Q: A tryptophan on a helix of Type-4 uracil-DNA glycosylase marks this site, with a second tryptophan and several lysines nearby. An 80-residue minibinder is modelled against it.

The target is: MGREINNIVEILNFYKTLGFNELPQGFIQSLFGQNCVSASPLHYNESSKNVKSLMEILNEEIKKCKKCPLSNSRKNPVCGEGNINAKLMFVGEAPGVDEDLQGRPFVGEAGKLLTSLIEKMGFKREDVYITNTVKCHPPMNRDPFESEISTCFDYLKREIEIISPQVIISLGKVATYTLMGMNGKLKDLHISKLRGKVFPYNQIPVIPTFHPAYLLRNKKDKWLTWEDAQEALRRLR

The starting binder is: DQEDRDFEIAKRTLMRLRRRYKRTGVFPYREIKEQVKPHLPPEQHHRVDDVDPSDPGELQNLMNFLSFYLLTGEDDEDLN

The two are predicted to dock like this:
């Protein structure tokens, strides 16, 4: 564990991301051996409008991002959406046209199918967290390039760190490729062979399945995604 | 083609049965077996046949599966 947390705000934000609304009186003193008690930041956080959550900071960075060429063609960068304390997280490929226009993930036809899946799994859409591997719409709905994926990955990595879900469902080959570590070529990855085969990302189980856009064109394969969703549900206990 | 027609018949039938279930509280397992199952691919028939109709959890899981499997995003309305 790193000893070099030099900013009490960073320490307290870290513990807030773990779900603590306040810390025991002695915890701060045991960590640093200093008198930090007068600034119990979880209580302070209620009284200060200027303290930004880690997710707010991340989303502001995404909205201003110009790190890859997609920033030149997108209309709106698309941040993740949902419950910051979600146990179940969905990761897709990239925003489509509707998402680009609205600035929200999964709001087009594929998004409606995803919402149906979430609801039939027993959740409200707002109780999960939904995001994409790449935050900007590729022109002409092309697949994102590997360079765009790798440049954008820091944001997804930070979303996962902040949310700390119990299980991730990766929707399609781009999300699966990225969460597996971007080994090999994206073009050689066959989602049909990987779906349902659980793998870890930082000790979080990831369950690959088909992207909803594929299922719109391949209705017969919906039962396979349903099986993958049931595997995810089993891991939420 | 024939698969598309079967899906549409199964979908319309399920929507009617779901409305009746919502109205009456009586789960339509027999009607699902008789009127929905024949329009599913044969490899999916076990998802209907293997359900224990005395178990409300299994009946609800069946309805949730069929609703997702047969309905597209544009038809995710439960037809209130």
């Amino acid at each position: 564990m790193g000893r070099e947390i030099n900013n009490i705000v960073e320490i307290l934000n870290f513990y807030k991301t773990l779900g603590f609304n306040e810390l025991p009186q002695g915890f701060i003193q045991s960590l640093f051996g200093q008198n930090c008690v007068s600034a119990s930041p979880l209580h302070y956080n209620e009284s200060s409008k200027n303290v930004k959550s880690l997710m707010e900071i991340l989303n502001e960075e995404i909205k201003k991002c110009k790190k890859c060429p997609l920033s030149n063609s997108r209309k709106n960068p698309v941040c993740g959406e949902g419950n910051i304390n979600a146990k179940l997280m969905f990761v897709g490929e990239a925003p489509g046209v509707d998402e680009d226009l609205q600035g929200r993930p999964f709001v087009g036809e594929a998004g409606k199918l995803l919402t149906s899946l979430i609801e039939k799994m027993g959740f409200k859409r707002e109780d999960v967290y939904i995001t994409n591997t790449v935050k900007c719409h590729p022109p002409m709905n092309r697949d994102p390039f590997e360079s765009e994926i790798s440049t954008c990955f820091d944001y997804l990595k930070r979303e996962i760190e902040i949310i700390s879900p119990q299980v991730i469902i990766s929707l399609g080959k781009v999300a699966t490729y990225t969460l597996m570590g971007m080994n090999g070529k994206l073009k050689d990855l066959h989602i049909s062979k990987l779906r349902g085969k659980v793998f870890p990302y930082n000790q979080i189980p990831v369950i690959p399945t088909f992207h909803p856009a594929y299922l719109l064109r391949n209705k017969k394969d919906k039962w396979l995604t349903w099986e993958d969703a049931q595997e995810a549900l089993r891991r939420l206990r | 083609d024939q698969e598309d027609r079967d899906f549409e018949i199964a979908k319309r039938t399920l929507m009617r049965l779901r409305r009746r279930y919502k109205r009456t509280g009586v789960f339509p397992y027999r009607e699902i077996k008789e009127q929905v199952k024949p329009h599913l691919p044969p490899e999916q028939h076990h998802r209907v046949d293997d359900v224990d109709p005395s178990d409300p959890g299994e009946l609800q899981n069946l309805m949730n599966f069929l609703s997702f499997y047969l309905l597209t995003g544009e038809d995710d309305e439960d037809l209130n």

What are the comparisons based on?

A: Every structure and every verdict on binding is computed, not measured. Each step makes one swap in the template, the best design so far, and is judged against it. All swaps are in the binder, and every residue numbered above 100 is the target's.

Q: Tyr69, on the binder's fourth helix, rests against the target's Lys220, Lys222 and Trp223. Is predicted binding diminished in the Tyr69Asp variant?

A: No, it is about the same, and the template stays. Aspartate gives up the ring's packing but hydrogen-bonds to the backbone of Trp223, which may compensate.

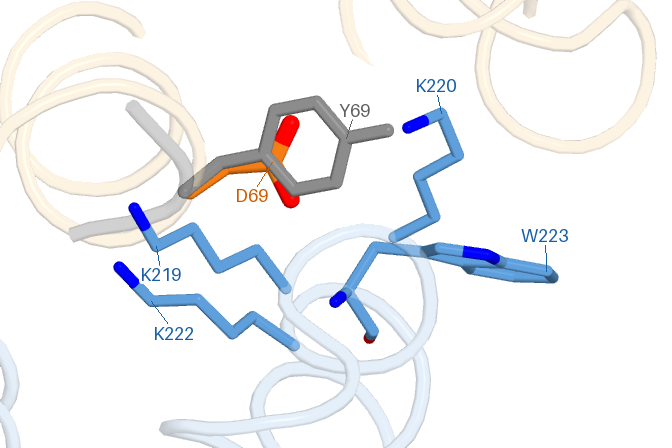
Tyr69Asp, with the old side chain gray, the new one orange, and the target's Lys219, Lys220, Lys222 and Trp223 blue. Throughout, dashed lines are the polar contacts of just the one model drawn; the text follows the consensus of the predictions, so the two can differ.

Q: Ser67, on the same helix, touches the target's Lys120. How does Ser67Gln alter recognition?

A: Predicted recognition improves greatly, and this becomes the template. Glutamine still lies against Lys120. Elsewhere, the binder's Tyr69 gains a backbone hydrogen bond to Lys222, and its Glu74 forms a salt bridge with Lys112, though it also nears the like-charged Glu109. The benefit may come from these wider adjustments more than from glutamine itself.

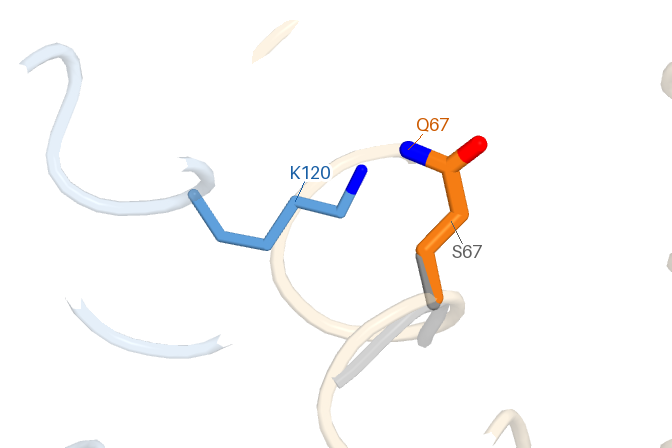
Ser67Gln beside the target's Lys120.

Q: Phe68, also on the fourth helix, sits among the target's Leu113, Leu117, Lys120, Lys222 and Trp226, its backbone hydrogen-bonded to Lys222. Does Phe68Glu tend to improve or spoil binding?

A: It is predicted to spoil it badly, so Phe68 stays. The variant has no reliable placement on the target. Burying a carboxylate among leucines and a tryptophan is probably too costly, even with lysines close by.

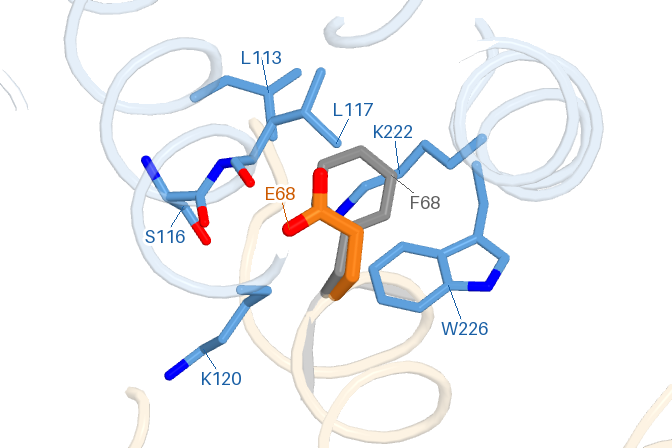
Phe68Glu, laid onto the earlier design's pose, among target residues including Leu113, Leu117 and Trp226.

Q: At that same position between the leucines and Trp226, is Phe68Tyr harmful or helpful?

A: Very harmful, by the prediction, and the swap is dropped. No dependable binding arrangement emerges. Tyrosine adds only a hydroxyl, which suggests that the pocket lacks either room or a polar partner at the ring's tip.

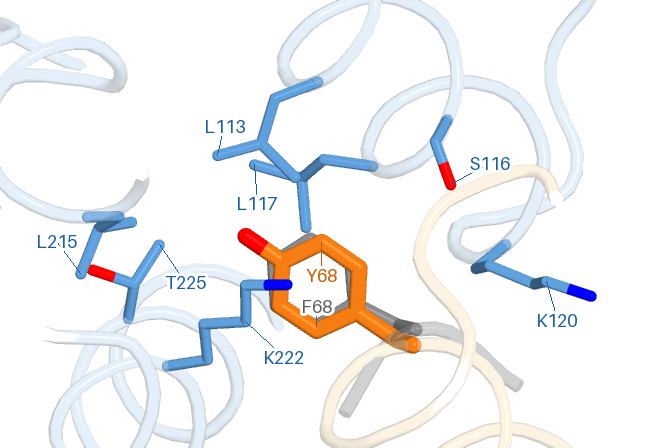
Phe68Tyr with target residues including Leu113, Leu117, Leu215 and Thr225.

Q: Phe68Leu puts a smaller hydrophobic side chain into that pocket. Does it improve binding, or is it a liability?

A: It's a severe predicted liability, and the template is unchanged. With the binder's position uncertain, there are no new contacts to trust. Hydrophobicity alone seems insufficient: branched leucine probably cannot fill the space as a flat ring does.

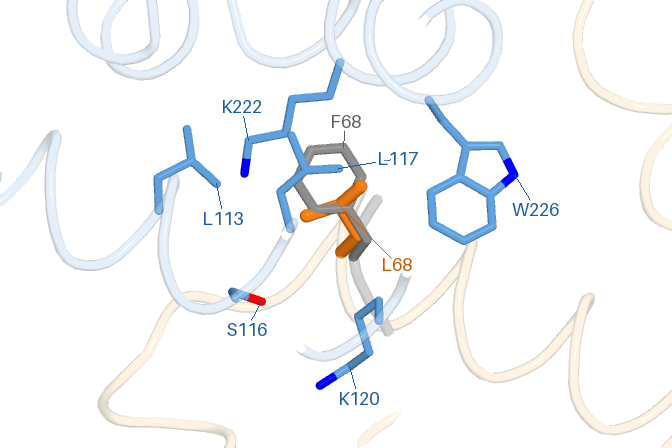
Phe68Leu with target residues including Leu113, Leu117, Lys222 and Trp226.

Q: Phe65, a helical turn away, lies against the target's Trp223 and Trp226. Is binding diminished with Phe65Trp?

A: Yes, predicted binding is greatly diminished, so Phe65 remains. The new tryptophan touches Trp226 but loses Trp223. Its larger ring system may be unable to settle against both at once.

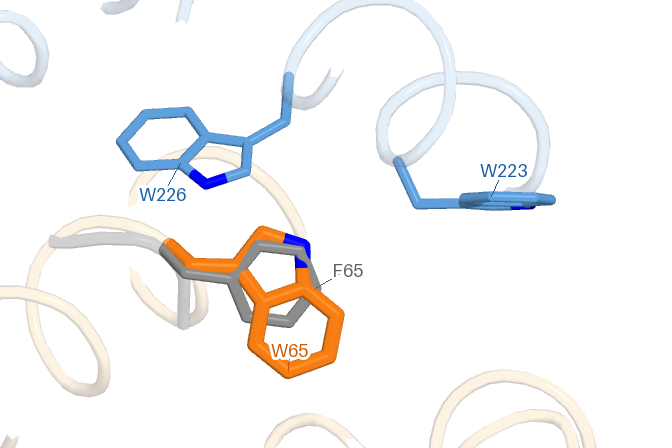
Phe65Trp beside the target's Trp223 and Trp226.

Q: Arg47, on the binder's third helix, forms a salt bridge with the target's Glu227. How does Arg47Phe alter recognition?

A: Modelled recognition improves, and Phe47 joins the template. The ring lies against Trp223, Trp226 and Glu227, and the binder's Glu43 now reaches Trp223. Covering the tryptophans plausibly outweighs losing the salt bridge, along with the contact between Phe7 and Lys219 and the backbone bond from Tyr69.

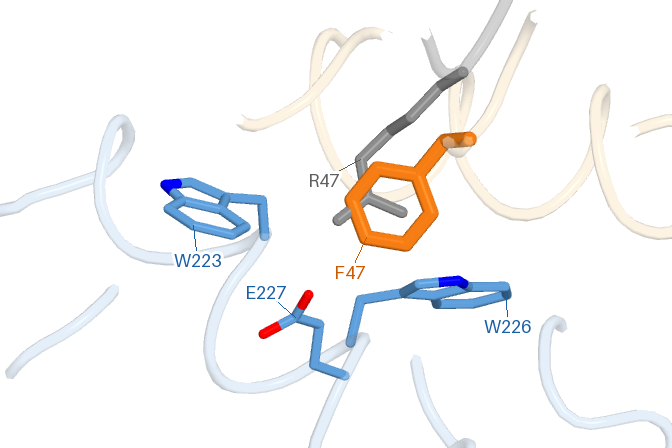
Arg47Phe with the target's Trp223, Trp226 and Glu227.

Q: Tyr69 still leans on Lys220, Lys222 and Trp223. Does removing its hydroxyl, with Tyr69Phe, tend to improve or spoil binding?

A: It tends to spoil predicted binding, so tyrosine is kept. Phenylalanine touches the same residues, leaving the loss unexplained by contacts. Since aspartate is tolerated in an earlier template, a polar group may be useful here.

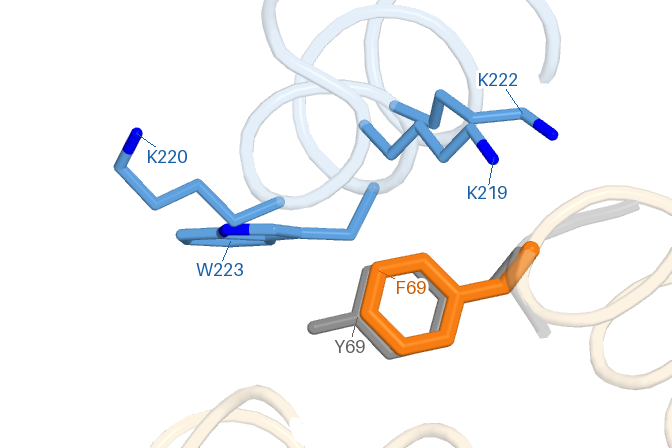
Tyr69Phe with the target's Lys219, Lys220, Lys222 and Trp223.

Q: Glu43, on the third helix, rests on the target's Trp223. Is Glu43Gln harmful or helpful?

A: Neither, as computed, and the template keeps Glu43. Glutamine makes the same contact, so the charge seems unimportant. The Phe7 contact and the Tyr69 backbone bond return, without evident benefit.

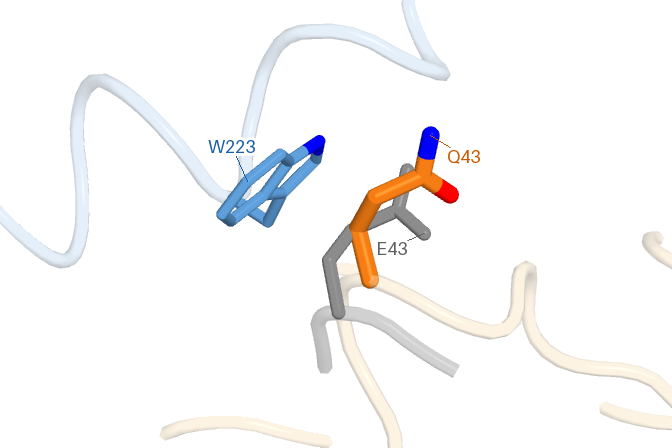
Glu43Gln beside the target's Trp223.

Q: Asp76, on the binder's fifth helix, has a salt bridge to the target's Lys120 in this template. Does Asp76Asn improve binding, or is it a liability?

A: It's a predicted liability and is not carried forward. Asparagine finds no lasting contact with the target. Because the two side chains are so alike in size, the negative charge is probably what matters.

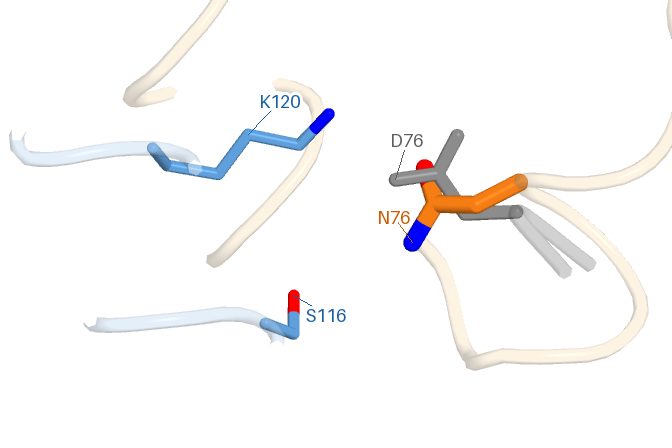
Asp76Asn with the target's Ser116 and Lys120.

Q: Back at Phe68, in its pocket by Leu113, Leu117 and Trp226, is binding diminished with Phe68Lys?

A: Yes, expected binding falls sharply, and Phe68 stays. The variant cannot be placed with confidence. Lysine would bring a positive charge into a hydrophobic hollow already flanked by the target's Lys120 and Lys222, probably a poor match on both grounds.

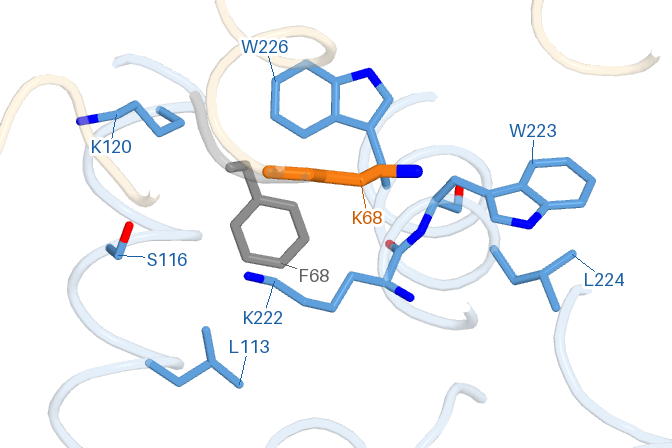
Phe68Lys, laid onto the earlier design's pose, with target residues including Leu113, Lys120, Lys222 and Trp226.

Q: Leu79, near the binder's end on the fifth helix, has no consistent contact with the target. How does Leu79His alter recognition?

A: Predicted recognition is essentially unchanged, and the template stands. Histidine finds no partner either, so the position appears to lie outside the interface.

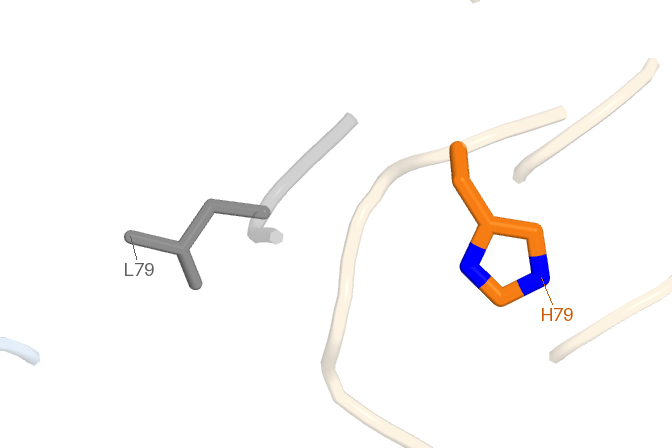
Leu79His, with the old binder laid onto the new pose and no target residue near enough to draw.

Q: Gly73, on that same helix, also lacks a steady partner. Does Gly73Pro tend to improve or spoil binding?

A: It tends to improve predicted binding, and Pro73 enters the template. Proline settles against the target's Lys112. Its ring offers a nonpolar surface that glycine lacks, and it may also steady the local backbone.

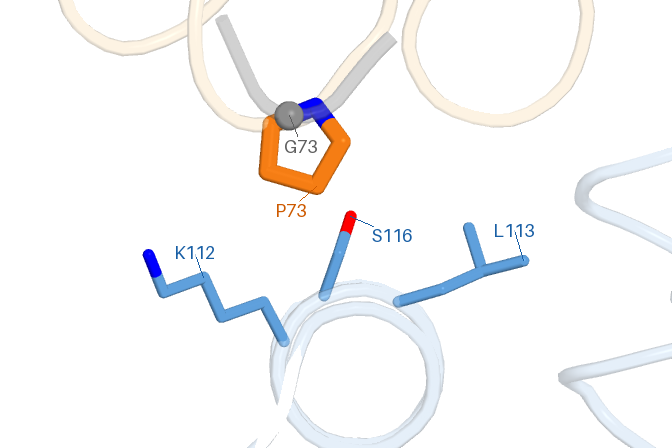
Gly73Pro with the target's Lys112, Leu113 and Ser116.

Q: The binder's Phe47 covers Trp223, Trp226 and Glu227. Is Phe47Ser harmful or helpful?

A: Harmful, according to the prediction, so Phe47 is retained. Serine keeps no hold on the target, and a new salt bridge from the binder's Glu8 to Lys219 does not make up the difference. This supports the idea that the tryptophans favor a broad nonpolar partner here.

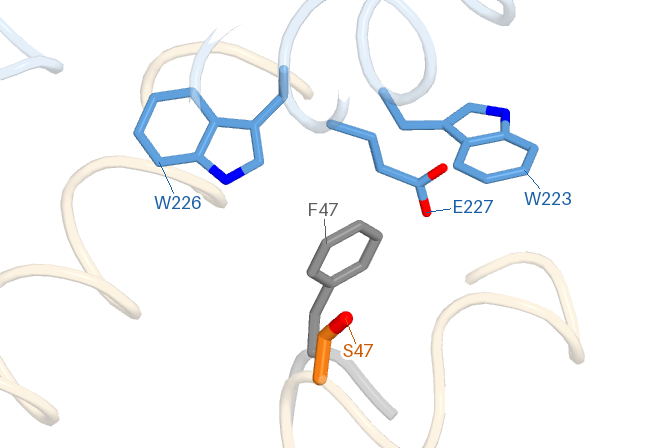
Phe47Ser with the target's Trp223, Trp226 and Glu227.

Q: Gln67 lies against the target's Lys120, and Gln67Ser restores the starting residue. Does that improve binding, or is it a liability?

A: It improves predicted binding, and the template takes Ser67 back. Serine only grazes Lys120, while the bridge between Glu8 and Lys219 appears. The local contacts don't explain the reversal. The template now carries Phe47 and Pro73, so the preference at position 67 may depend on how the rest of the binder sits.

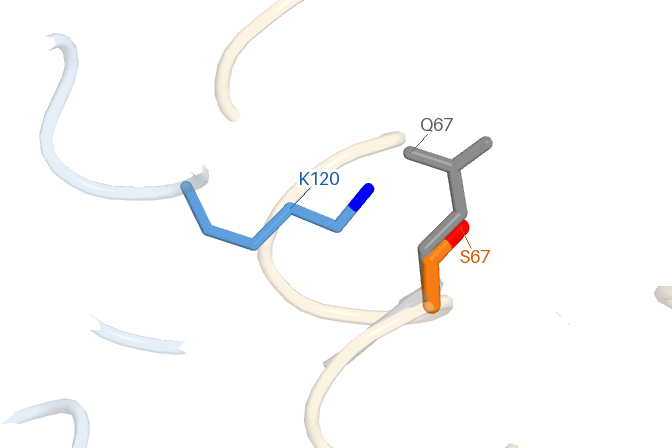
Gln67Ser beside the target's Lys120.

Q: Asp76 is still paired with the target's Lys120. Is binding diminished in the Asp76Ile variant?

A: Yes, modelled binding is diminished, and aspartate stays. Isoleucine merely brushes Ser116 and Lys120, and the binder's Pro73 loses a contact it has with Ser116 in the template. As with asparagine, the missing charge is the likely cause.

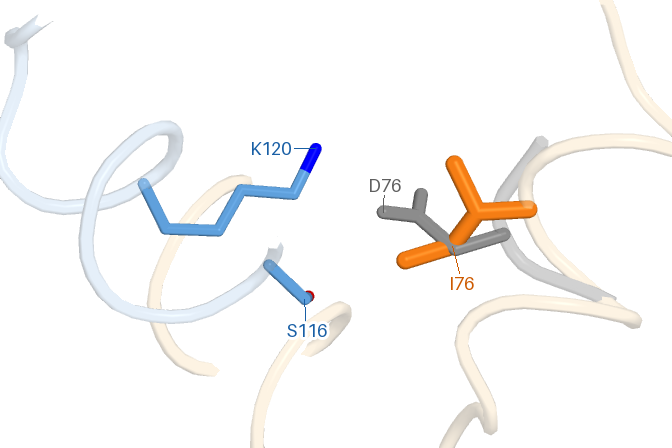
Asp76Ile with the target's Ser116 and Lys120.

Q: Glu3, on the binder's first helix, makes a salt bridge with the target's Lys220. How does Glu3Gln alter recognition?

A: Computed recognition is about the same, so the template keeps Glu3. Glutamine has only a glancing contact with Lys220. This bridge seems to contribute little, perhaps because water competes for both charges.

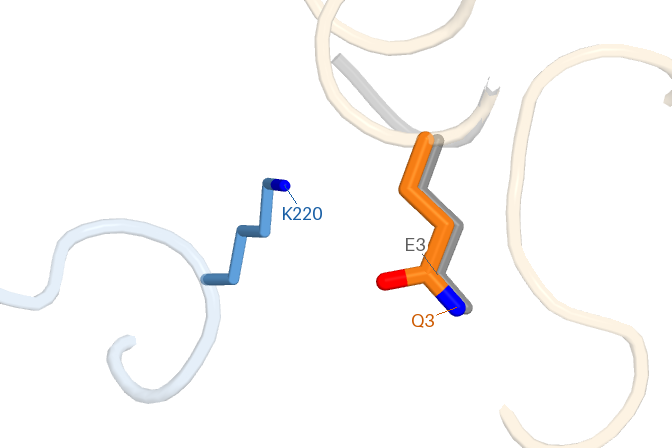
Glu3Gln beside the target's Lys220.

Q: Phe7, a turn further along, touches the target's Lys219. Is Phe7Trp harmful or helpful?

A: Neither, in the prediction, and Phe7 remains. Tryptophan reaches both Lys219 and Lys220, but the salt bridge from Glu8 to Lys219 is lost. The two changes may cancel.

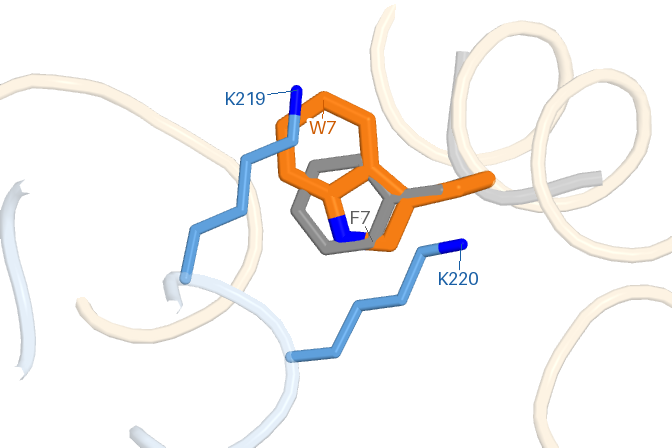
Phe7Trp with the target's Lys219 and Lys220.

Q: Which design ranks best overall?

A: The one carrying Arg47Phe and Gly73Pro, with serine at position 67 as at the start. It is predicted to bind far better than the starting binder, and its interface is modelled with confidence.

Its sequence is: DQEDRDFEIAKRTLMRLRRRYKRTGVFPYREIKEQVKPHLPPEQHHFVDDVDPSDPGELQNLMNFLSFYLLTPEDDEDLN

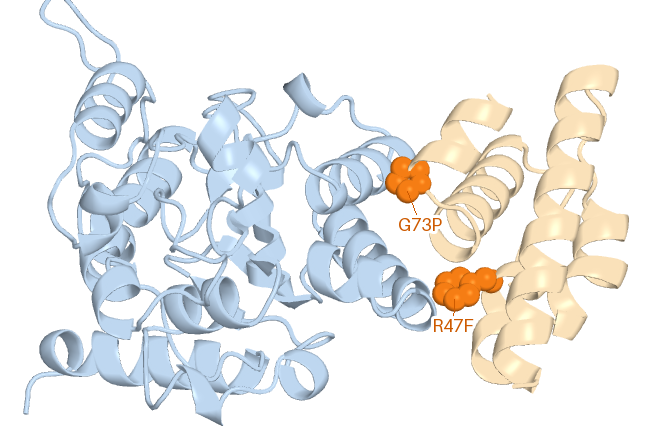
The whole final complex, with the target pale blue, the binder pale orange, and side chains that differ from the start as orange spheres.

Q: What does this target want from a binder?

A: The predictions favor a closely fitted aromatic core. Binder position 68 needs phenylalanine against the target's Leu113, Leu117, Lys222 and Trp226, while Phe65 and Phe47 cover Trp223 and Trp226. Around that core, they favor a negative charge at 76 facing Lys120, tyrosine over phenylalanine at 69, and proline at 73, which in the final model touches Leu113 and Ser116.

They disfavor a charge, an added hydroxyl or the smaller leucine at 68, the bulkier tryptophan at 65, a small polar residue at 47, and uncharged replacements at 76. The swaps tried at 3, 7, 43 and 79 make little predicted difference. Position 67 is worth reassessing whenever the interface changes, since its favored side chain differs from one template to another.